Biochemist: How does the starting design, a 74-residue minibinder, sit on its target, a DUF3858 domain-containing protein from Flavobacterium?

The target sequence is: MSISIPEGYAVESIPKAMKISTGENVGLFAFNILSEQNKIQIVITKEINNAIVSENFYPVLKDFYQQMIDKQNEKIVLKKI

The starting binder is: GRIEFTTKELARILKKNGGSADFIFKFTQTSKGLPGFLRAIKRIIESLKDNPRLRKNYEEFYEDVLEEYEEELQ

The predicted pose of the binder on its target:
Amino acid sequence: MSISIPEGYAVESIPKAMKISTGENVGLFAFNILSEQNKIQIVITKEINNAIVSENFYPVLKDFYQQMIDKQNEKIVLKKI
Amino acid sequence: GRIEFTTKELARILKKNGGSADFIFKFTQTSKGLPGFLRAIKRIIESLKDNPRLRKNYEEFYEDVLEEYEEELQ
Repeated sequence: MSISIPEGYAVESIPKAMKISTGENVGLFAFNILSEQNKIQIVITKEINNAIVSENFYPVLKDFYQQMIDKQNEKIVLKKI
Repeated sequence: GRIEFTTKELARILKKNGGSADFIFKFTQTSKGLPGFLRAIKRIIESLKDNPRLRKNYEEFYEDVLEEYEEELQ
């Protein structure tokens, strides 16, 4: 996805890239934002495979989910130049 | 002048305005987006009939994901 930066504005900050998985081919989250002169390109991949998981997998899956949600709630900041 | 937004907010705006919906929530094979995630959690809950403590943890997790999904629909 690509977004045009409004005239007179520049990127002040963007979230860092993240790529995490649960292992066992259950969950994958890839997040990347690239800033160019007047555009922001956003690529987000979320995959959840319906695999049989052990009862001990709950903390792993919960942490994966939380990191995914927190990353998508991080701010992109544009400032007038 | 300062503009702040999140990728979550942007996905919602693009969806409402008919833009590309390619904030790609991709659930492989049987699941797509948060609905697919909800279905996967539900199946896990059903498999945990003999562990009520862990099942309850997943039920609470399901409600958290459902709340997030309902926010995306607004």

Structural biologist: The prediction cannot place it on the target with any confidence. All the structures and outcomes we discuss are computed, and none is an experimental measurement.

Biochemist: Each round is compared with the parent, the best design so far. What does F5→Y, in the binder's first strand, do?

Structural biologist: It is a predicted gain and becomes the parent. The binder now has a defined position, with Y5 against target I3 and L78 and its backbone hydrogen-bonded to that of target I76. Tyrosine keeps an aromatic ring suited to those aliphatic side chains, though the contacts don't explain what its hydroxyl adds.

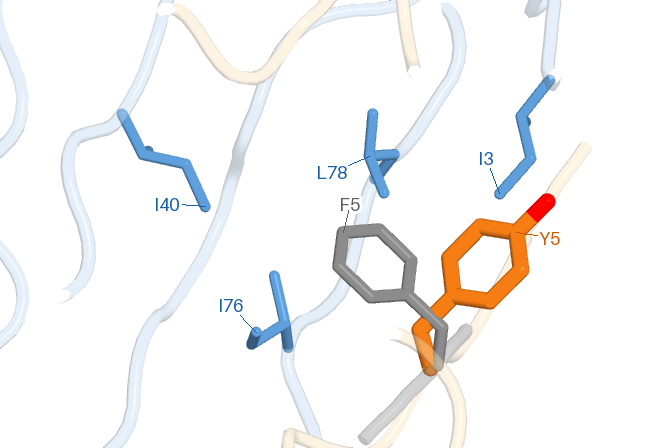
Binder F5→Y, with the old side chain in gray, the new one in orange, and target I3, I40, I76 and L78 in blue. In every panel, a dashed line is a polar contact in that particular model; the discussion ignores those that don't recur across predictions.

Biochemist: What about T6→S in the following loop, with Y58→W in the third helix?

Structural biologist: The pair comes out far ahead in the prediction, and both are carried forward. Binder S6 keeps threonine's contact with target N73 but leaves K75. Like the tyrosine, binder W58 touches target Y58 and hydrogen-bonds to the E55 backbone, but it also rests against target E55 and L61. Binder T7 and K8 gain contacts with target Q72. The larger ring may cover the target helix better, but neither replacement is tested alone.

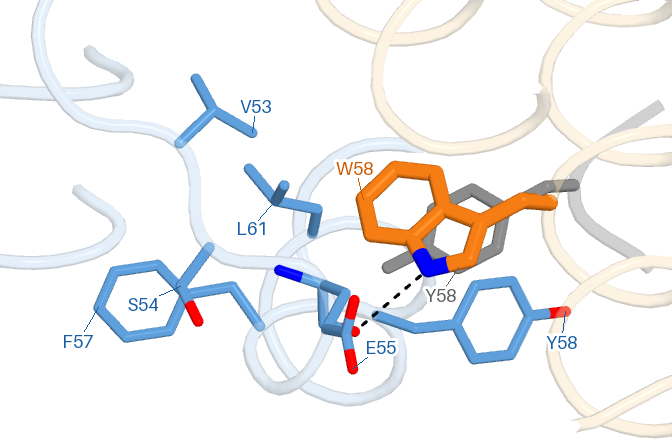
Binder Y58→W beside target E55, F57, Y58 and L61.

Biochemist: And T28→K in the second strand, with F37→M in the second helix?

Structural biologist: Together they are strongly disfavored by the calculation. Binder T28 forms backbone hydrogen bonds with target I42 and I44, whereas K28 only grazes I44 and T45. Binder M37 keeps the phenylalanine's contact with target I48 but trades L61 for Y65. Threonine suits strands, so disrupted pairing is plausible, although losing the ring could matter too.

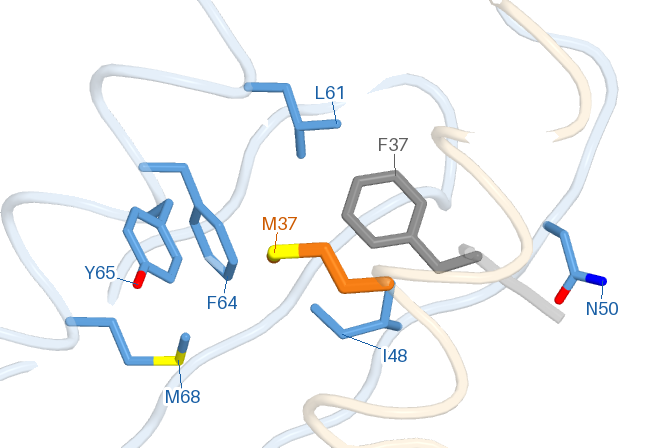
Binder F37→M among target I48, L61, F64 and Y65.

Biochemist: How does E68→R, in the third helix, fare?

Structural biologist: It is a large predicted loss. Binder E68 forms a salt bridge with target K46 and lies against Y65. Arginine keeps target Y65 and reaches I69, but the bridge disappears. A positive charge probably sits poorly beside that lysine.

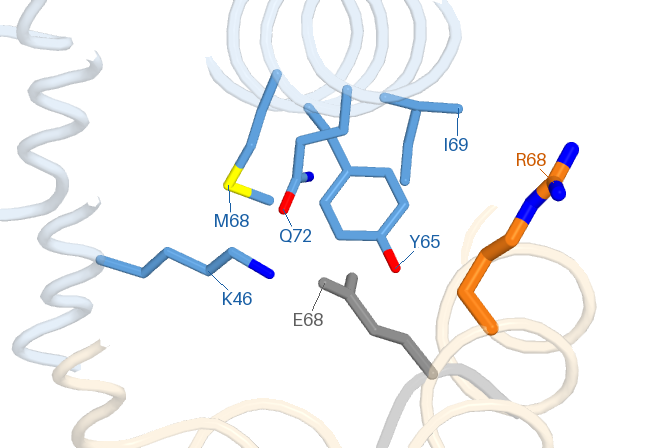
Binder E68→R near target K46, Y65 and I69.

Biochemist: What happens with E4→M in the first strand and F61→Y in the third helix?

Structural biologist: That variant comes out far behind, and the prediction can no longer place it reliably. In the parent, binder E4 touches target K75, while F61 nestles among target Y58, L61, K62 and Y65. A hydroxyl may be hard to accommodate there, but its effect cannot be separated from the methionine's.

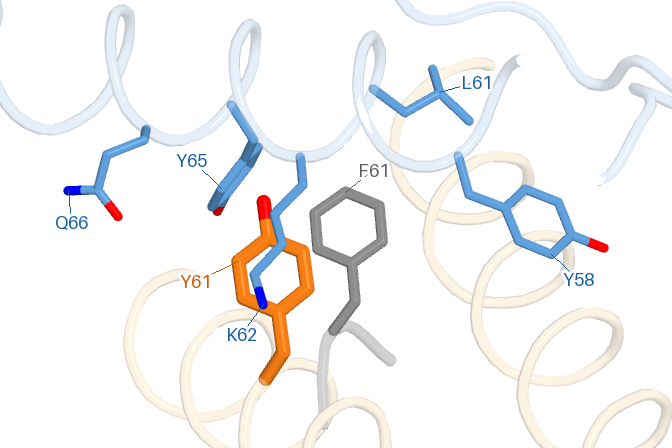
Binder F61→Y with target Y58, L61, K62 and Y65.

Biochemist: Staying in the third helix, what about N57→M?

Structural biologist: It is computed to be very unfavorable. Either side chain contacts target Y58, so the local contact doesn't explain it. Elsewhere, binder W58 and S20 lose hydrogen bonds to the backbones of target E55 and I3, respectively, which suggests an indirect cost.

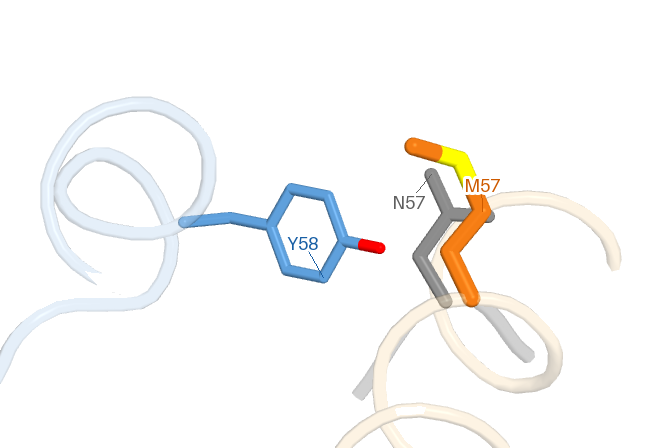
Binder N57→M next to target Y58.

Biochemist: And the binder's I44→T in the second helix, with E72→D in the third?

Structural biologist: This round is a predicted loss. Binder I44 lies against target V53 and E55; threonine keeps E55 but exchanges the V53 packing for a hydrogen bond to its backbone. Binder D72 preserves the salt bridge to target K46, while D22 loses a hydrogen bond to target K39. Reduced hydrophobic contact or the shorter acid could be responsible.

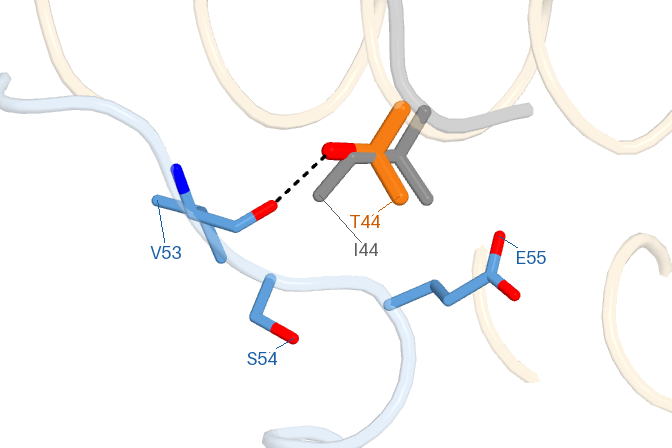
Binder I44→T alongside target V53, S54 and E55.

Biochemist: What does R2→G do in the first strand?

Structural biologist: It comes out about level in the prediction, so the parent stays. Binder R2 leans on target V77, whereas glycine just brushes L78, and binder G1 loses its backbone bond with target K80. These contacts at the tip appear to contribute little.

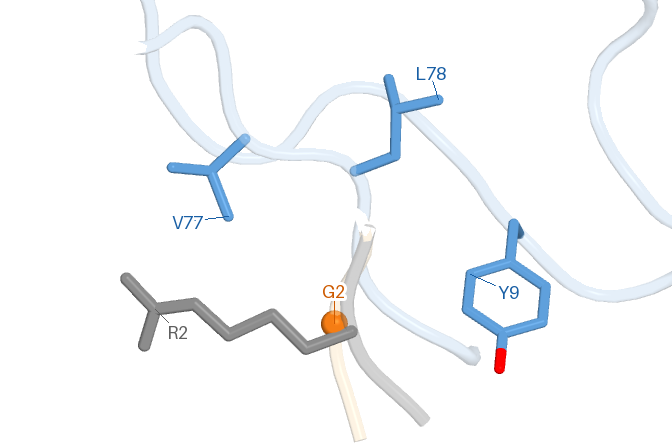
Binder R2→G near target Y9, V77 and L78.

Biochemist: And F27→G, in the second strand?

Structural biologist: The calculation disfavors it heavily. Binder F27 covers target I42 and I44. With glycine, the binder shifts, leaving that position only a faint contact with target N49. Removing the ring probably costs hydrophobic burial, and glycine's flexibility may loosen the strand.

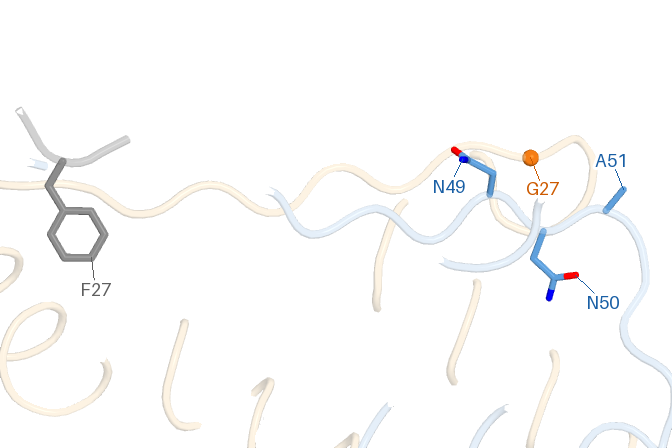
Binder F27→G, with the old binder laid onto the new pose, near target N49, N50 and A51.

Biochemist: How about A40→G, in the second helix?

Structural biologist: The predicted loss is large. Binder A40 only skims target V53, and glycine makes no lasting contact. Binder Y5 also loses target I3, and binder F25 loses target Q41. Alanine supports helices much better than glycine, so the cost may lie in the binder's own fold.

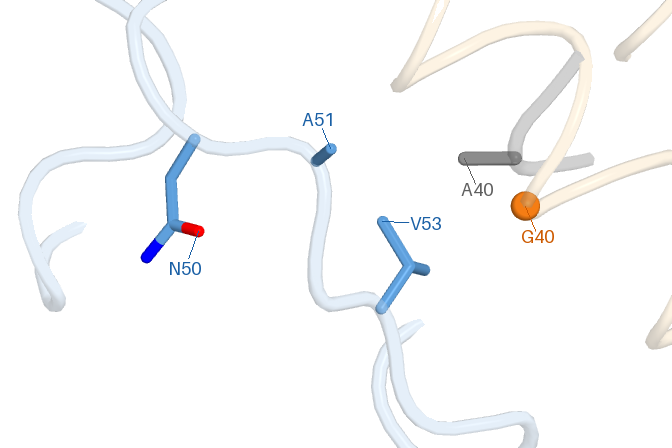
Binder A40→G with target N50, A51 and V53.

Biochemist: What comes of I13→A, in the first helix?

Structural biologist: It falls far behind the parent in the prediction. Binder I13 presses against target I3, while alanine scarcely reaches M1 or I3. Binder Y5 and S20 lose their contacts with target I3 as well, so the isoleucine may organize a cluster around the target's N-terminus.

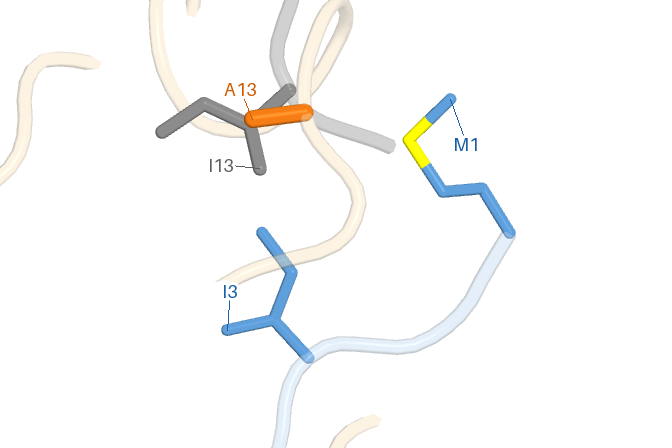
Binder I13→A beside target M1 and I3.

Biochemist: And L10→V in the first helix, together with E68→Y?

Structural biologist: That combination is computed to be unfavorable. Binder L10 lightly contacts target I3, I42 and I76, whereas valine settles against I42. Binder Y68 hydrogen-bonds to target K46 and Q72 and touches Y65, M68 and I69, but gives up the salt bridge. The added contacts may not repay the lost charge pairing, though the valine could share the blame.

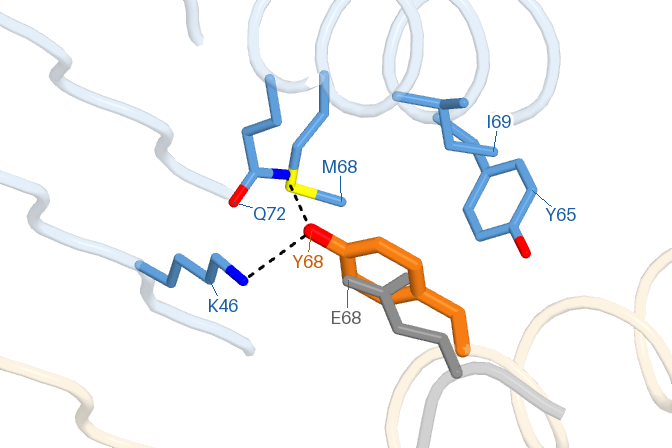
Binder E68→Y among target K46, Y65, M68, I69 and Q72.

Biochemist: What about F23→Y, in the loop before the second strand, combined with E68→R?

Structural biologist: It is a large predicted loss, leaving no dependable placement. In the parent, binder F23 sits among target I3, I5, I40 and L78 and pairs its backbone with I40, while binder E68 bridges to target K46. E68→R alone is already strongly disfavored but retains a pose, so a hydroxyl in that hydrophobic pocket may add further trouble.

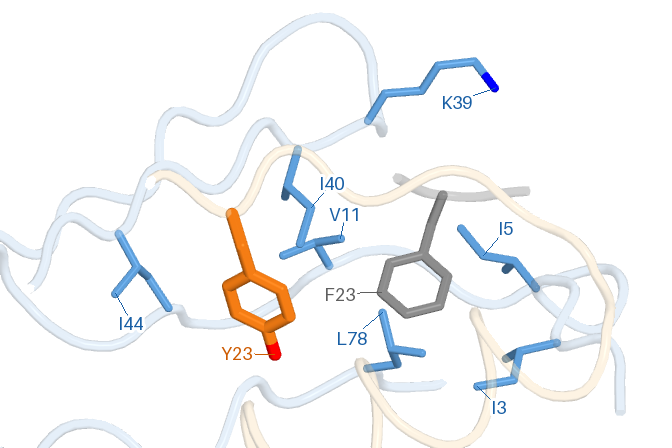
Binder F23→Y, with the variant laid onto the earlier design's pose, amid target I3, I5, I40 and L78.

Biochemist: How do the binder's I3→M, in the first strand, and D64→E, in the third helix, fare?

Structural biologist: They are favored by the calculation, and this becomes the parent. Binder M3 keeps isoleucine's contacts with target P6, Y9 and L78, including the backbone bond to L78, and adds I5. Binder E64 retains aspartate's salt bridge with target K62. Both side chains are longer and may reach their partners more comfortably, but their contributions aren't separable.

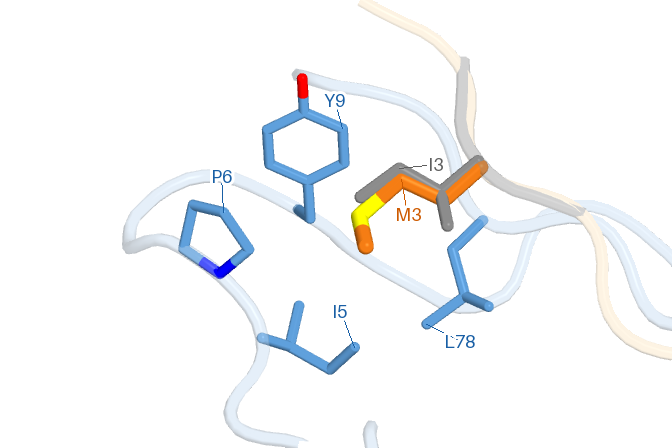
Binder I3→M with target I5, P6, Y9 and L78.

Biochemist: What follows from T7→A, in the first helix, with F27→E?

Structural biologist: The design comes out far behind in the prediction, and its position becomes uncertain. In the parent, binder T7 touches target F31 and I42 and hydrogen-bonds to the Q72 backbone, while binder F27 covers target I42 and I44. Alanine lacks threonine's hydroxyl, and glutamate brings charge to a hydrophobic patch. Either could hurt, and the earlier glycine result suggests the ring matters.

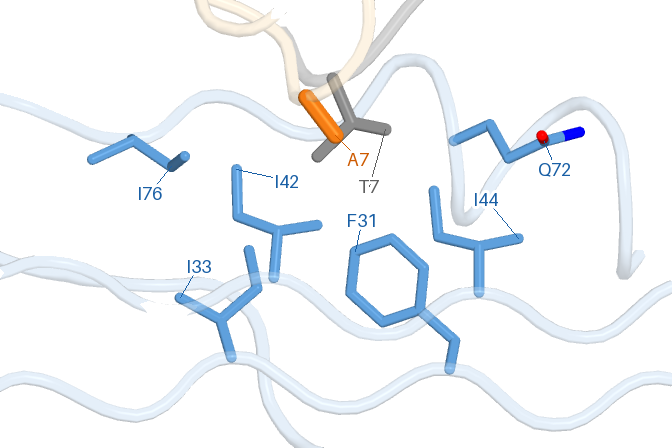
Binder T7→A near target F31, I42 and Q72.

Biochemist: And the loop replacements A21→K and G33→A?

Structural biologist: They are computed to be very unfavorable. Binder A21 touches target I3, but lysine finds no steady partner. Binder G33 hardly meets target I48, while alanine contacts K46. Binder F23 also loses target I5 and its backbone bond with I40. A bulky charge or a stiffer loop might unsettle the pairing.

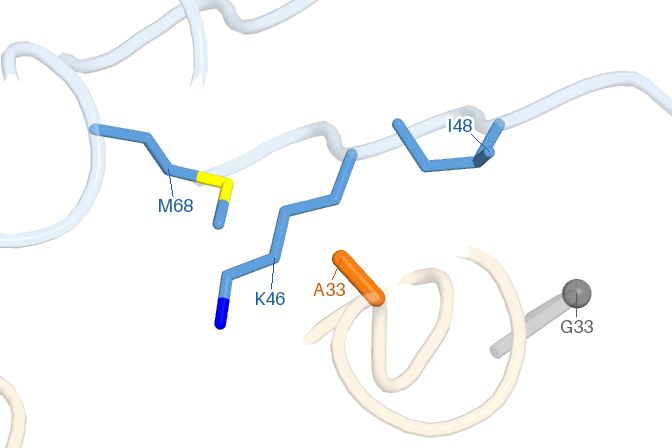
Binder G33→A, with the old binder laid onto the new pose, near target K46, I48 and M68.

Biochemist: What about S6→N with L10→F?

Structural biologist: The calculation strongly disfavors them. Binder N6 keeps serine's contact with target N73, and F10 fully engages target I3, I42 and I76, which leucine only brushes. However, binder K8 loses its backbone bond with target Q72, and binder E9 its salt bridge with target K75. The ring may wedge the helix aside, or asparagine may alter the loop leading into it.

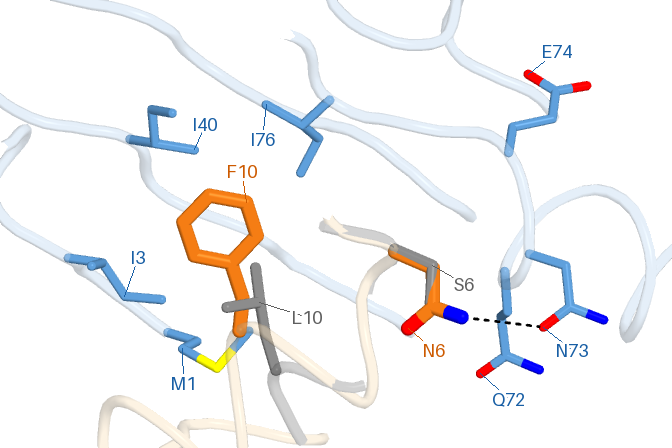
Binder S6→N and L10→F with target I3, Q72, N73 and I76.

Biochemist: Which design is best overall?

Structural biologist: The one carrying I3→M, F5→Y, T6→S, Y58→W and D64→E. It comes out far ahead of the start, with a confidently predicted interface.

Its sequence is: GRMEYSTKELARILKKNGGSADFIFKFTQTSKGLPGFLRAIKRIIESLKDNPRLRKNWEEFYEEVLEEYEEELQ

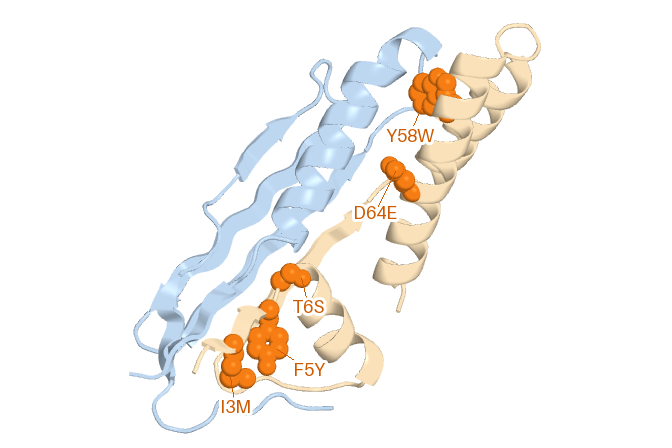
The whole final complex, with the target in pale blue, the binder in pale orange, and side chains that differ from the start as orange spheres.

Biochemist: So what does this target want from a binder?

Structural biologist: The predictions favor backbone pairing along two target strands: the binder's first strand with target I76 and L78, and binder residues 23 to 32 with target I40 through I48. Hydrophobic or aromatic side chains cover the adjoining surface, with binder M3, Y5, I13 and F23 around target I3, I5 and L78, and binder F27 over target I42 and I44.

On the target's helical face, they favor binder aromatics F37, W58 and F61 around target L61, flanked by acids: binder E64 for target K62, and binder E68 and E72 for target K46.

They disfavor reversing the charge at binder position 68, trimming I13, placing glycine at 27 or 40, and putting methionine at 57. Hydroxyls on binder F23 or F61 also look risky, though that evidence comes from paired replacements. Extra contacts tend not to pay in these predictions when backbone pairing or a salt bridge is lost along the way.